Editing a nanobody against a PilZ domain-containing protein from Electrothrix

The target was a PilZ domain-containing protein from Electrothrix: MVDDSRFRKQDRVKLRGYIADITDGIYEYDAIVEDVSFEGLCLTDMSNKFAVEKKIYTAVIVGGPDADSYKLQVQPRWVRRHGDFIEVGFTVIRSPTKWKRFIRELIPKKGTVGMEGEWEHCSNLSVW

The starting nanobody, numbered sequentially rather than by an antibody scheme: QVQLVESGGGLVQAGDSLRLSCAASGRTSGSIRVAWFRQAPGKEREFVAAIGWILGITYYADSVRGRFTISKDNAKNTVNLRMNSLKSEDTAIYYCAAKAYVRTPDSGRFRKKDYWGQGTQVTVSS

Folding the sequences together gives this model.
Amino acid sequence: MVDDSRFRKQDRVKLRGYIADITDGIYEYDAIVEDVSFEGLCLTDMSNKFAVEKKIYTAVIVGGPDADSYKLQVQPRWVRRHGDFIEVGFTVIRSPTKWKRFIRELIPKKGTVGMEGEWEHCSNLSVW
Amino acid sequence: QVQLVESGGGLVQAGDSLRLSCAASGRTSGSIRVAWFRQAPGKEREFVAAIGWILGITYYADSVRGRFTISKDNAKNTVNLRMNSLKSEDTAIYYCAAKAYVRTPDSGRFRKKDYWGQGTQVTVSS
């Protein structure tokens, strides 16, 4: 069981209007992007046929008014099931500079979130 | 919102090749897969081949694997089906279809929608 609490709570921004396609090189799965952070990605509406395995997947995030596209390497960390569909949280293992810049522009400049909730073992917020 | 127009159908002899094209226009930004289906007279529409719009992974029905090749031209927003070694049983109306995420007008939430072309006839004479 992956530890899911760390990636859902730290410096995440809801992202509307973006979809994802994710693959292990053989099969691909479409999903809706729920939220993002420097180190995390949450996808929803994924088929429950997606086998959540401890390996690295390629994910391409597409959206926004200009149909921007970002190619990421991601690893599943947790899964939540909702009937025929699942929500999956990923760690972003590798990302292009334009993705990091995109995320930086989404995060509020003032009120940078520090470590909150000392009762949870959360990793440091990724700042860059 | 996506319009699909097939072309390239016709009458050929068994063993010949044909190239079908599907031109996609309109709002293609939410597209996730494009596929070819076919329907022979008196039969149900059946899957032929598909390609992922974003990642380009291809899928084929067993009946066409090794003979047909699906590909995508990103610059032209077209999906092509090269059909080699055609057989009489390949005779059918070939339809291009796209599956895409679209945003609802009132909430902006995504849902999936299928779009279909009008079809192009392929006839393979023996």

All structures and outcomes here were computed rather than measured, so read every effect on binding as a prediction.

The first trial was I57Y/R103T. The binder's Ile57, in CDR2, lay against target Thr23 and Glu28, while its Arg103, in CDR3, sat near the like charge of target Arg16. The predicted effect on binding was negative, and the starting design remained the incumbent, the best design so far. Tyr57 added a hydrogen bond to target Thr23 and reached Gly25 and Ile26, and binder Tyr101 gained a hydrogen bond to target Asp45. Thr103 made no lasting contact, however, and binder Ser107 lost its backbone hydrogen bond to target Arg16. That loss may have outweighed any relief of charge repulsion, though neither edit was tested alone.

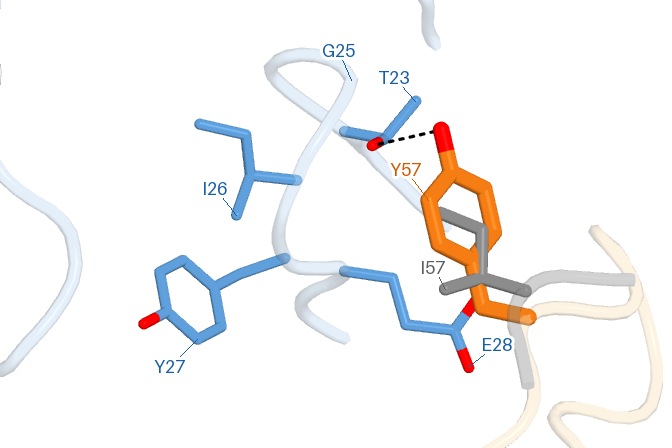
I57Y beside target Thr23, Gly25, Ile26 and Glu28, with the old side chain in gray, the new one in orange and target residues in blue. The close-ups each come from a single predicted structure, whose polar contacts are dashed; only those that persist from model to model count as bonds in the text.

Next came I32F/Y101F. Binder Ile32, in CDR1, touched target Asp30. Binder Tyr101, in CDR3, hydrogen-bonded to that aspartate and rested against it, Ile19 and the target's own Ile32. In the computational screen, the pair was predicted to weaken binding greatly. No reliable bound arrangement emerged, so there were no new contacts to read. Phenylalanine lacks tyrosine's hydrogen-bonding hydroxyl, but the added bulk in CDR1 could also have been responsible.

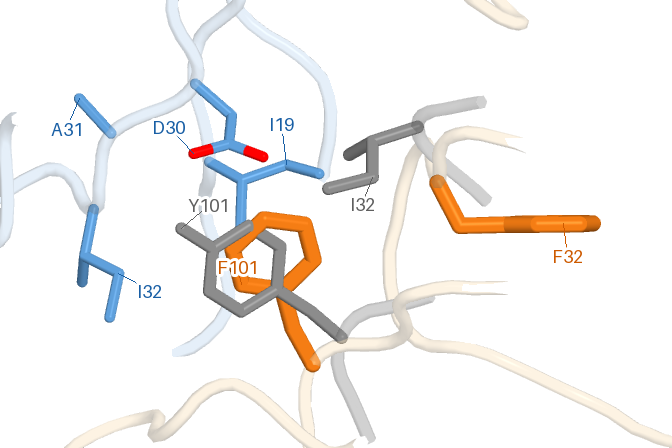
Y101F and I32F with target Ile19, Asp30, Ala31 and Ile32.

Y101G/G108P removed the same tyrosine's side chain altogether and put proline at CDR3 Gly108, which only grazed target Arg16. This left the nanobody a far weaker predicted binder, and it could not be placed on the target with confidence. Glycine frees the backbone and proline restricts it, so a reshaped loop may have compounded the loss of the ring.

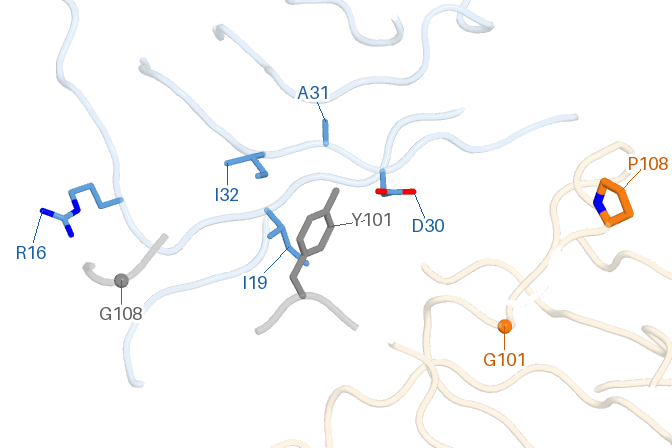
Y101G/G108P laid onto the earlier design's pose, with target Arg16, Ile19, Asp30 and Ile32.

Y101S/S107K put serine in place of that tyrosine and lysine in place of CDR3 Ser107, which had the backbone hydrogen bond with target Arg16. The modelled effect on binding was strongly negative, and the complex had no dependable geometry. Serine keeps a hydroxyl but lacks tyrosine's reach and packing surface, while lysine would bring positive charge toward an arginine. Either could have hurt.

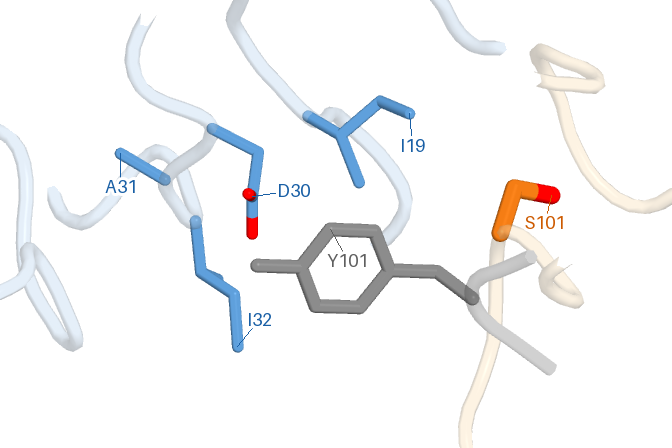
Y101S laid onto the earlier design's pose, with target Ile19, Asp30, Ala31 and Ile32.

I54T/F110S changed two hydrophobic binder residues. Ile54, in CDR2, contacted target Asp21, Val60 and Val62, and Phe110, in CDR3, covered target Gly17, Tyr18, Ile19 and Ile32. The screen predicted much weaker binding and gave no trustworthy pose. Small polar side chains probably covered these largely nonpolar patches poorly, although the trial could not show which edit mattered more.

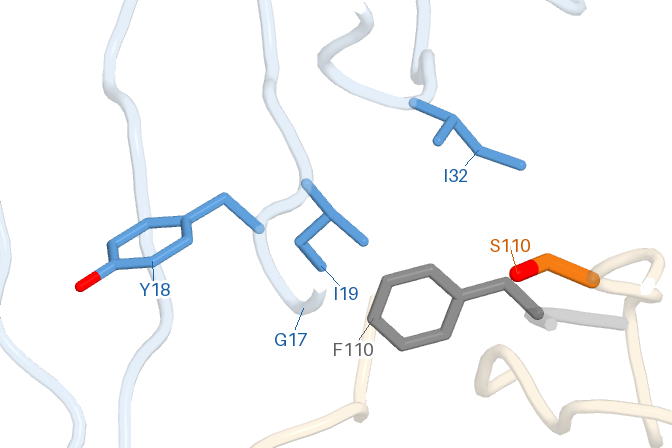
F110S laid onto the earlier design's pose, with target Gly17, Tyr18, Ile19 and Ile32.

I32L, on its own, swapped the CDR1 isoleucine beside target Asp30 for its isomer. It left a design expected to bind more weakly. Leu32 still touched Asp30, and binder Tyr101 gained contact with target Ala31 and a hydrogen bond to Asp45. Meanwhile binder Leu55 lost target Ile22, and binder Arg103 and Ser107 drew away from target Arg16, breaking the serine's hydrogen bond. Moving a single branch point seemed enough to disturb the neighbouring loops.

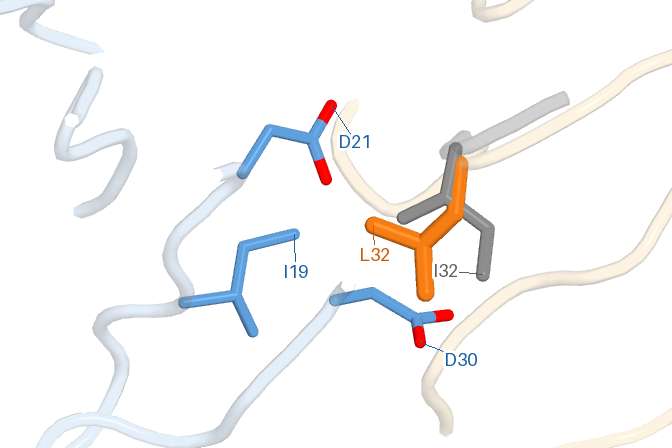
I32L with target Ile19, Asp21 and Asp30.

Y59L replaced the CDR2 tyrosine that hydrogen-bonded to the backbone of target Glu28. Its computed effect on binding was negative. Leu59 found no consistent partner, and the contacts from binder Leu55 to target Ile22 and from binder Ser107 to target Arg16 disappeared again. Being shorter and lacking a hydroxyl, leucine presumably had no way to engage the target's backbone.

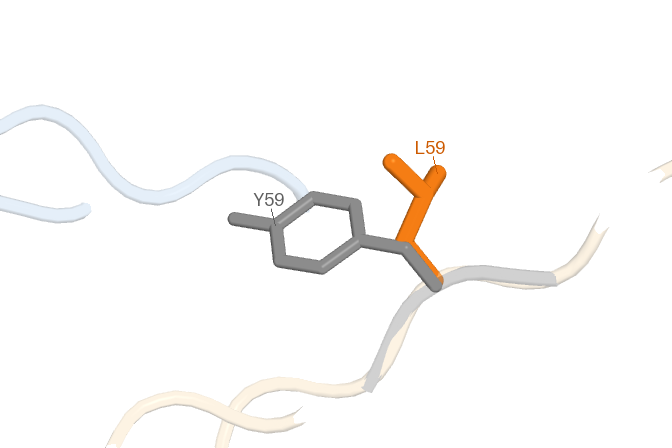
Y59L with the old binder laid onto the new pose and no target residue near enough to draw.

I32L/L55T combined the CDR1 leucine next to target Asp30 with an edit at CDR2 Leu55, which nestled among target Asp21, Ile22, Thr23 and Val60. Together they were predicted to weaken binding severely, and no convincing complex formed in the model. Since I32L alone had done less harm, the threonine likely added to the damage by being too short and polar for that patch.

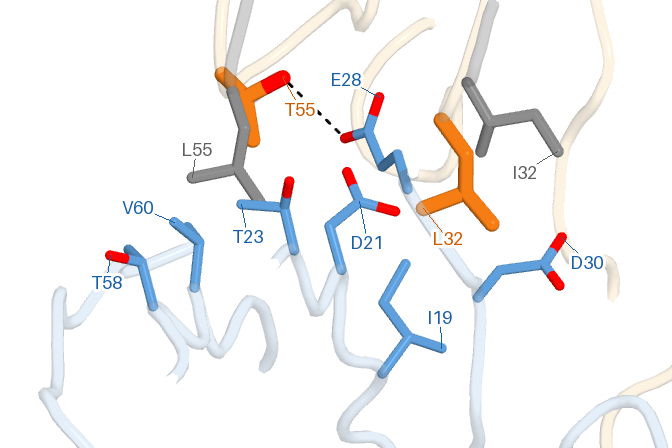
L55T and I32L with target Asp21, Thr23, Asp30 and Val60 among the surrounding residues.

S107A removed just the hydroxyl from the CDR3 serine that had a backbone hydrogen bond with target Arg16. It left a far weaker binder in the prediction, with no well-defined position on the target. The contacts did not readily explain so large an effect. The hydroxyl may have helped hold CDR3 in shape, but that is conjecture.

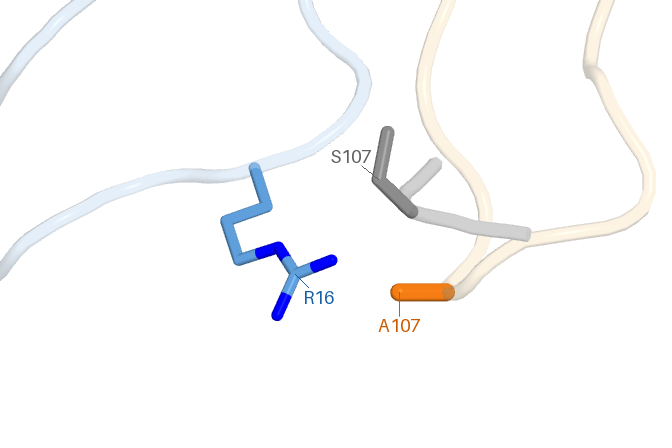
S107A laid onto the earlier design's pose, with target Arg16.

R33N/I57N put asparagine at CDR1 Arg33, which formed a salt bridge with target Asp30, and at CDR2 Ile57, which leaned on target Thr23 and Glu28. The predicted effect on binding was sharply negative, and the bound arrangement was uncertain. Short, neutral asparagine cannot make a salt bridge, which was a plausible cause, though lost packing in CDR2 may have contributed.

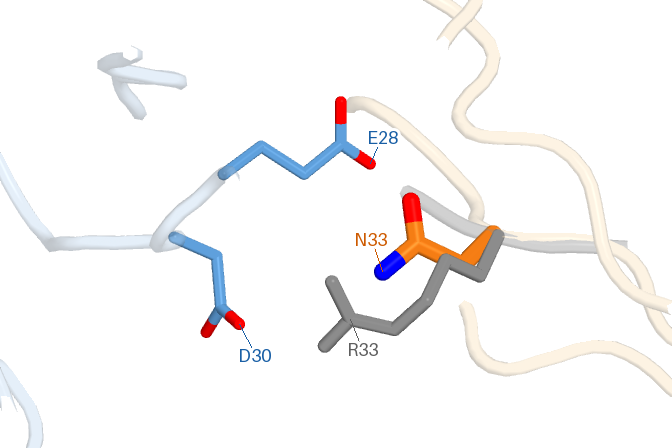
R33N laid onto the earlier design's pose, with target Glu28 and Asp30.

I32W put the largest side chain at the CDR1 position touching target Asp30. In the screen, it was predicted to weaken binding. Trp32 made no persistent target contact, and binder Tyr101 lost its hydrogen bond to Asp30. Binder Ser31 picked up target Ile19 and a hydrogen bond to Asp21, and binder Arg33 reached target Glu28, but these gains apparently did not make up for the disruption around Asp30.

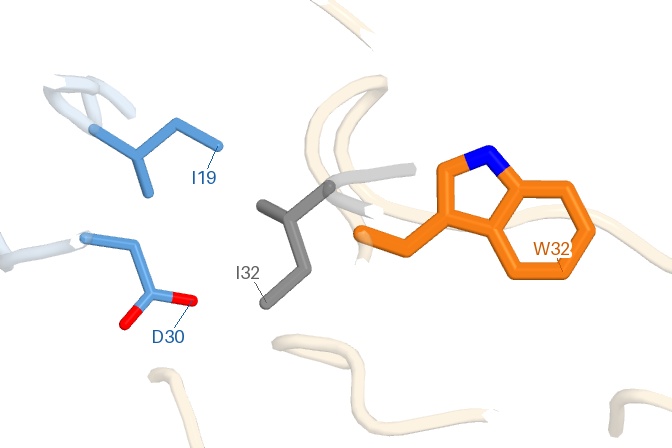
I32W with target Ile19 and Asp30.

L55F/I57T, still made on the starting design, edited two CDR2 residues. Leu55 had contacted target Asp21, Ile22, Thr23 and Val60, and Ile57 had contacted target Thr23 and Glu28. The pair left the nanobody a stronger predicted binder, and this design became the incumbent. Phe55 kept the leucine's partners and extended to target Glu28, Thr58 and Ala59. Binder Phe55, Gly56 and Thr57 each made a backbone hydrogen bond to Glu28, and Thr57 also bonded to it through its side chain. Binder Tyr59 gained contact with target Tyr27, while binder Ile54 lost target Val62. The ring probably filled the patch better while the loop supplied donors suited to a carboxylate, but the credit belongs to the pair.

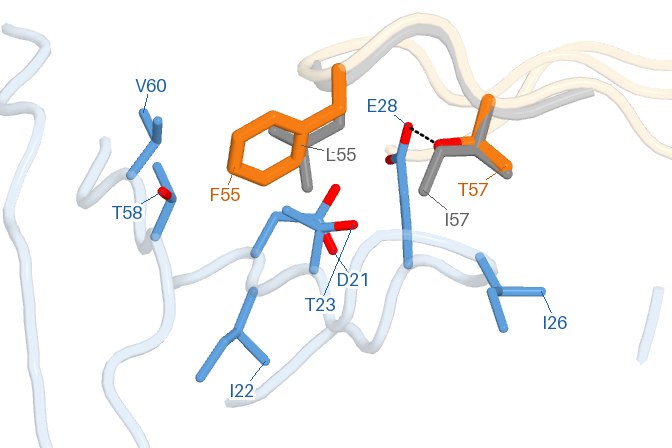
L55F/I57T with the old binder laid onto the new pose, showing target Asp21, Thr23, Glu28, Thr58 and Val60.

With L55F/I57T carried forward, I32V trimmed one carbon from the CDR1 isoleucine touching target Asp30. The modelled effect on binding was negative. Val32 retained that contact, but the binder shifted on the target. Leucine, tryptophan and valine had now each fallen short alone, suggesting that isoleucine's particular shape helped seat the loops.

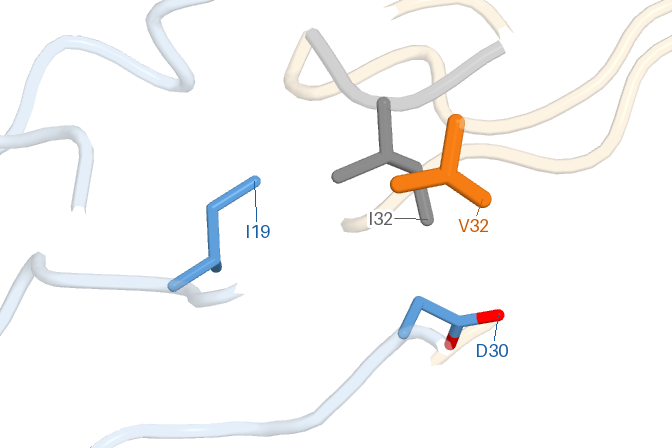
I32V with target Ile19 and Asp30.

Y59S shortened the CDR2 tyrosine, which in the incumbent lay against target Tyr27 and hydrogen-bonded to the Glu28 backbone. The edit was predicted to weaken binding substantially. Ser59 held no stable contact, and the binder moved. As with leucine, the replacement seemed unable to span the gap, so a hydroxyl was apparently of little use without the ring to position it.

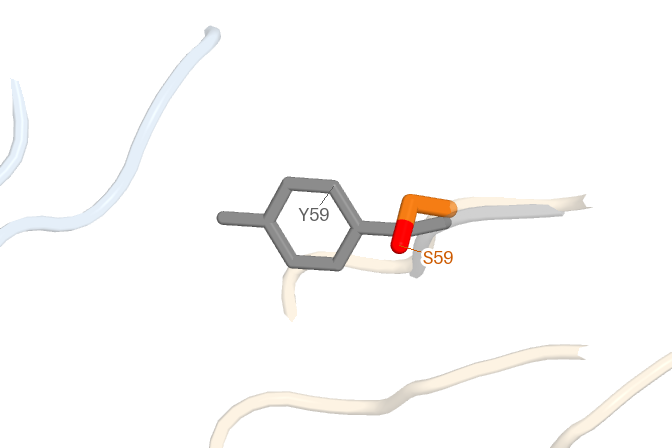
Y59S with the old binder laid onto the new pose and no target residue within drawing distance.

G52N/G56S gave side chains to two CDR2 glycines. Gly52 had only brushed target Glu28, whereas Gly56 made a backbone hydrogen bond to it. The edits left a design expected to bind far more weakly. In an altered pose, Asn52 hydrogen-bonded to target Asp21 and Glu28, but Ser56 disengaged and binder Phe55 lost both its bond to Glu28 and its contact with target Thr58. Binder Arg33 switched its salt bridge from target Asp30 to Asp21. One or both glycines may have allowed a close fit that the new polar contacts could not replace.

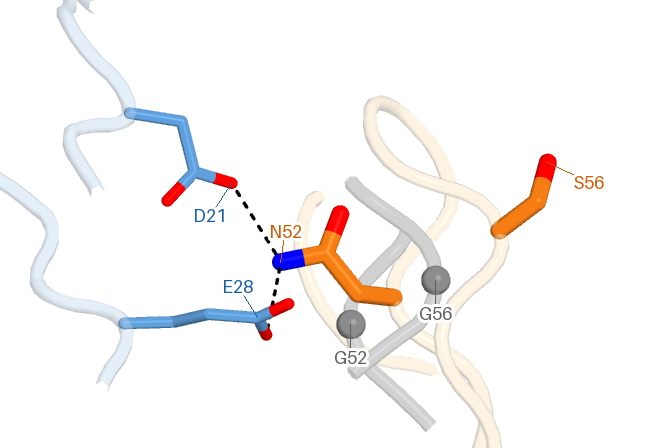
G52N/G56S with target Asp21 and Glu28.

F110L put leucine in place of the CDR3 phenylalanine lying over target Gly17, Tyr18, Ile19 and Ile32. The predicted effect on binding was positive, and the edit was kept. Leu110 touched only target Gly17 and Ile32, so the contacts alone did not explain the gain. A smaller side chain that stayed hydrophobic, unlike the serine tried earlier, may have fitted with less strain.

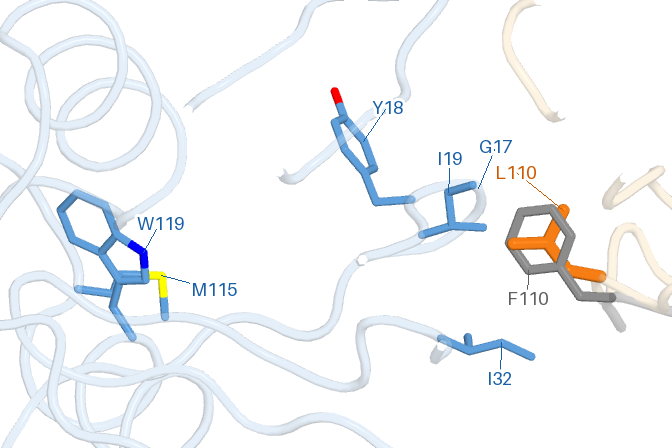
F110L with target Gly17, Tyr18, Ile19, Ile32, Met115 and Trp119.

The best design overall carried L55F/I57T/F110L and was predicted to bind far better than the start, with a confidently modelled interface: QVQLVESGGGLVQAGDSLRLSCAASGRTSGSIRVAWFRQAPGKEREFVAAIGWIFGTTYYADSVRGRFTISKDNAKNTVNLRMNSLKSEDTAIYYCAAKAYVRTPDSGRLRKKDYWGQGTQVTVSS

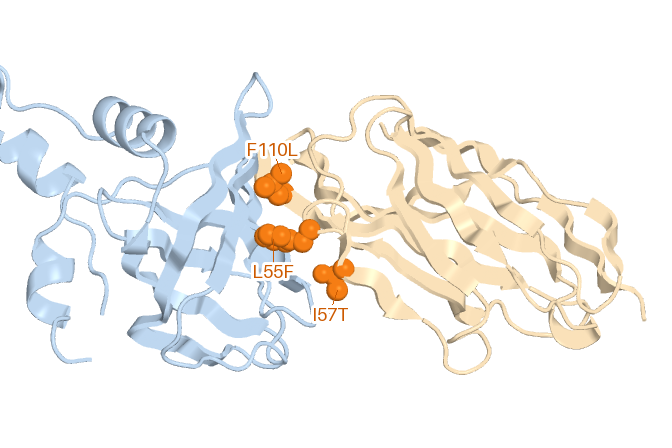
The whole final complex, with the target in pale blue, the binder in pale orange and side chains that differ from the start as orange spheres.

For this target, the predictions favored a binder that surrounded two acidic residues with polar partners and covered the nearby strands with hydrophobic side chains. Target Glu28 was held by the CDR2 stretch of Phe55, Gly56 and Thr57, which combined an aromatic ring, a flexible backbone and a small hydroxyl side chain, while binder Tyr59 reached the glutamate's backbone. Target Asp30 took salt bridges from binder Arg33 and Lys112, a hydrogen bond from binder Tyr101 and packing from binder Ile32. Binder Ile54 and Phe55 covered the surface around target Val60, and binder Tyr101 and a mid-sized Leu110 covered target Ile32, with binder Ser107 beside target Arg16.

Single edits argued against replacing binder Ile32, Tyr59 or Ser107. Paired edits argued, less directly, against losing Arg33 or Tyr101, adding side chains to the CDR2 glycines, or putting small polar residues at binder positions 54, 55 and 110. Extra hydrogen bonds were not favored when they came at the cost of the existing ones to target Arg16, Glu28 or Asp30.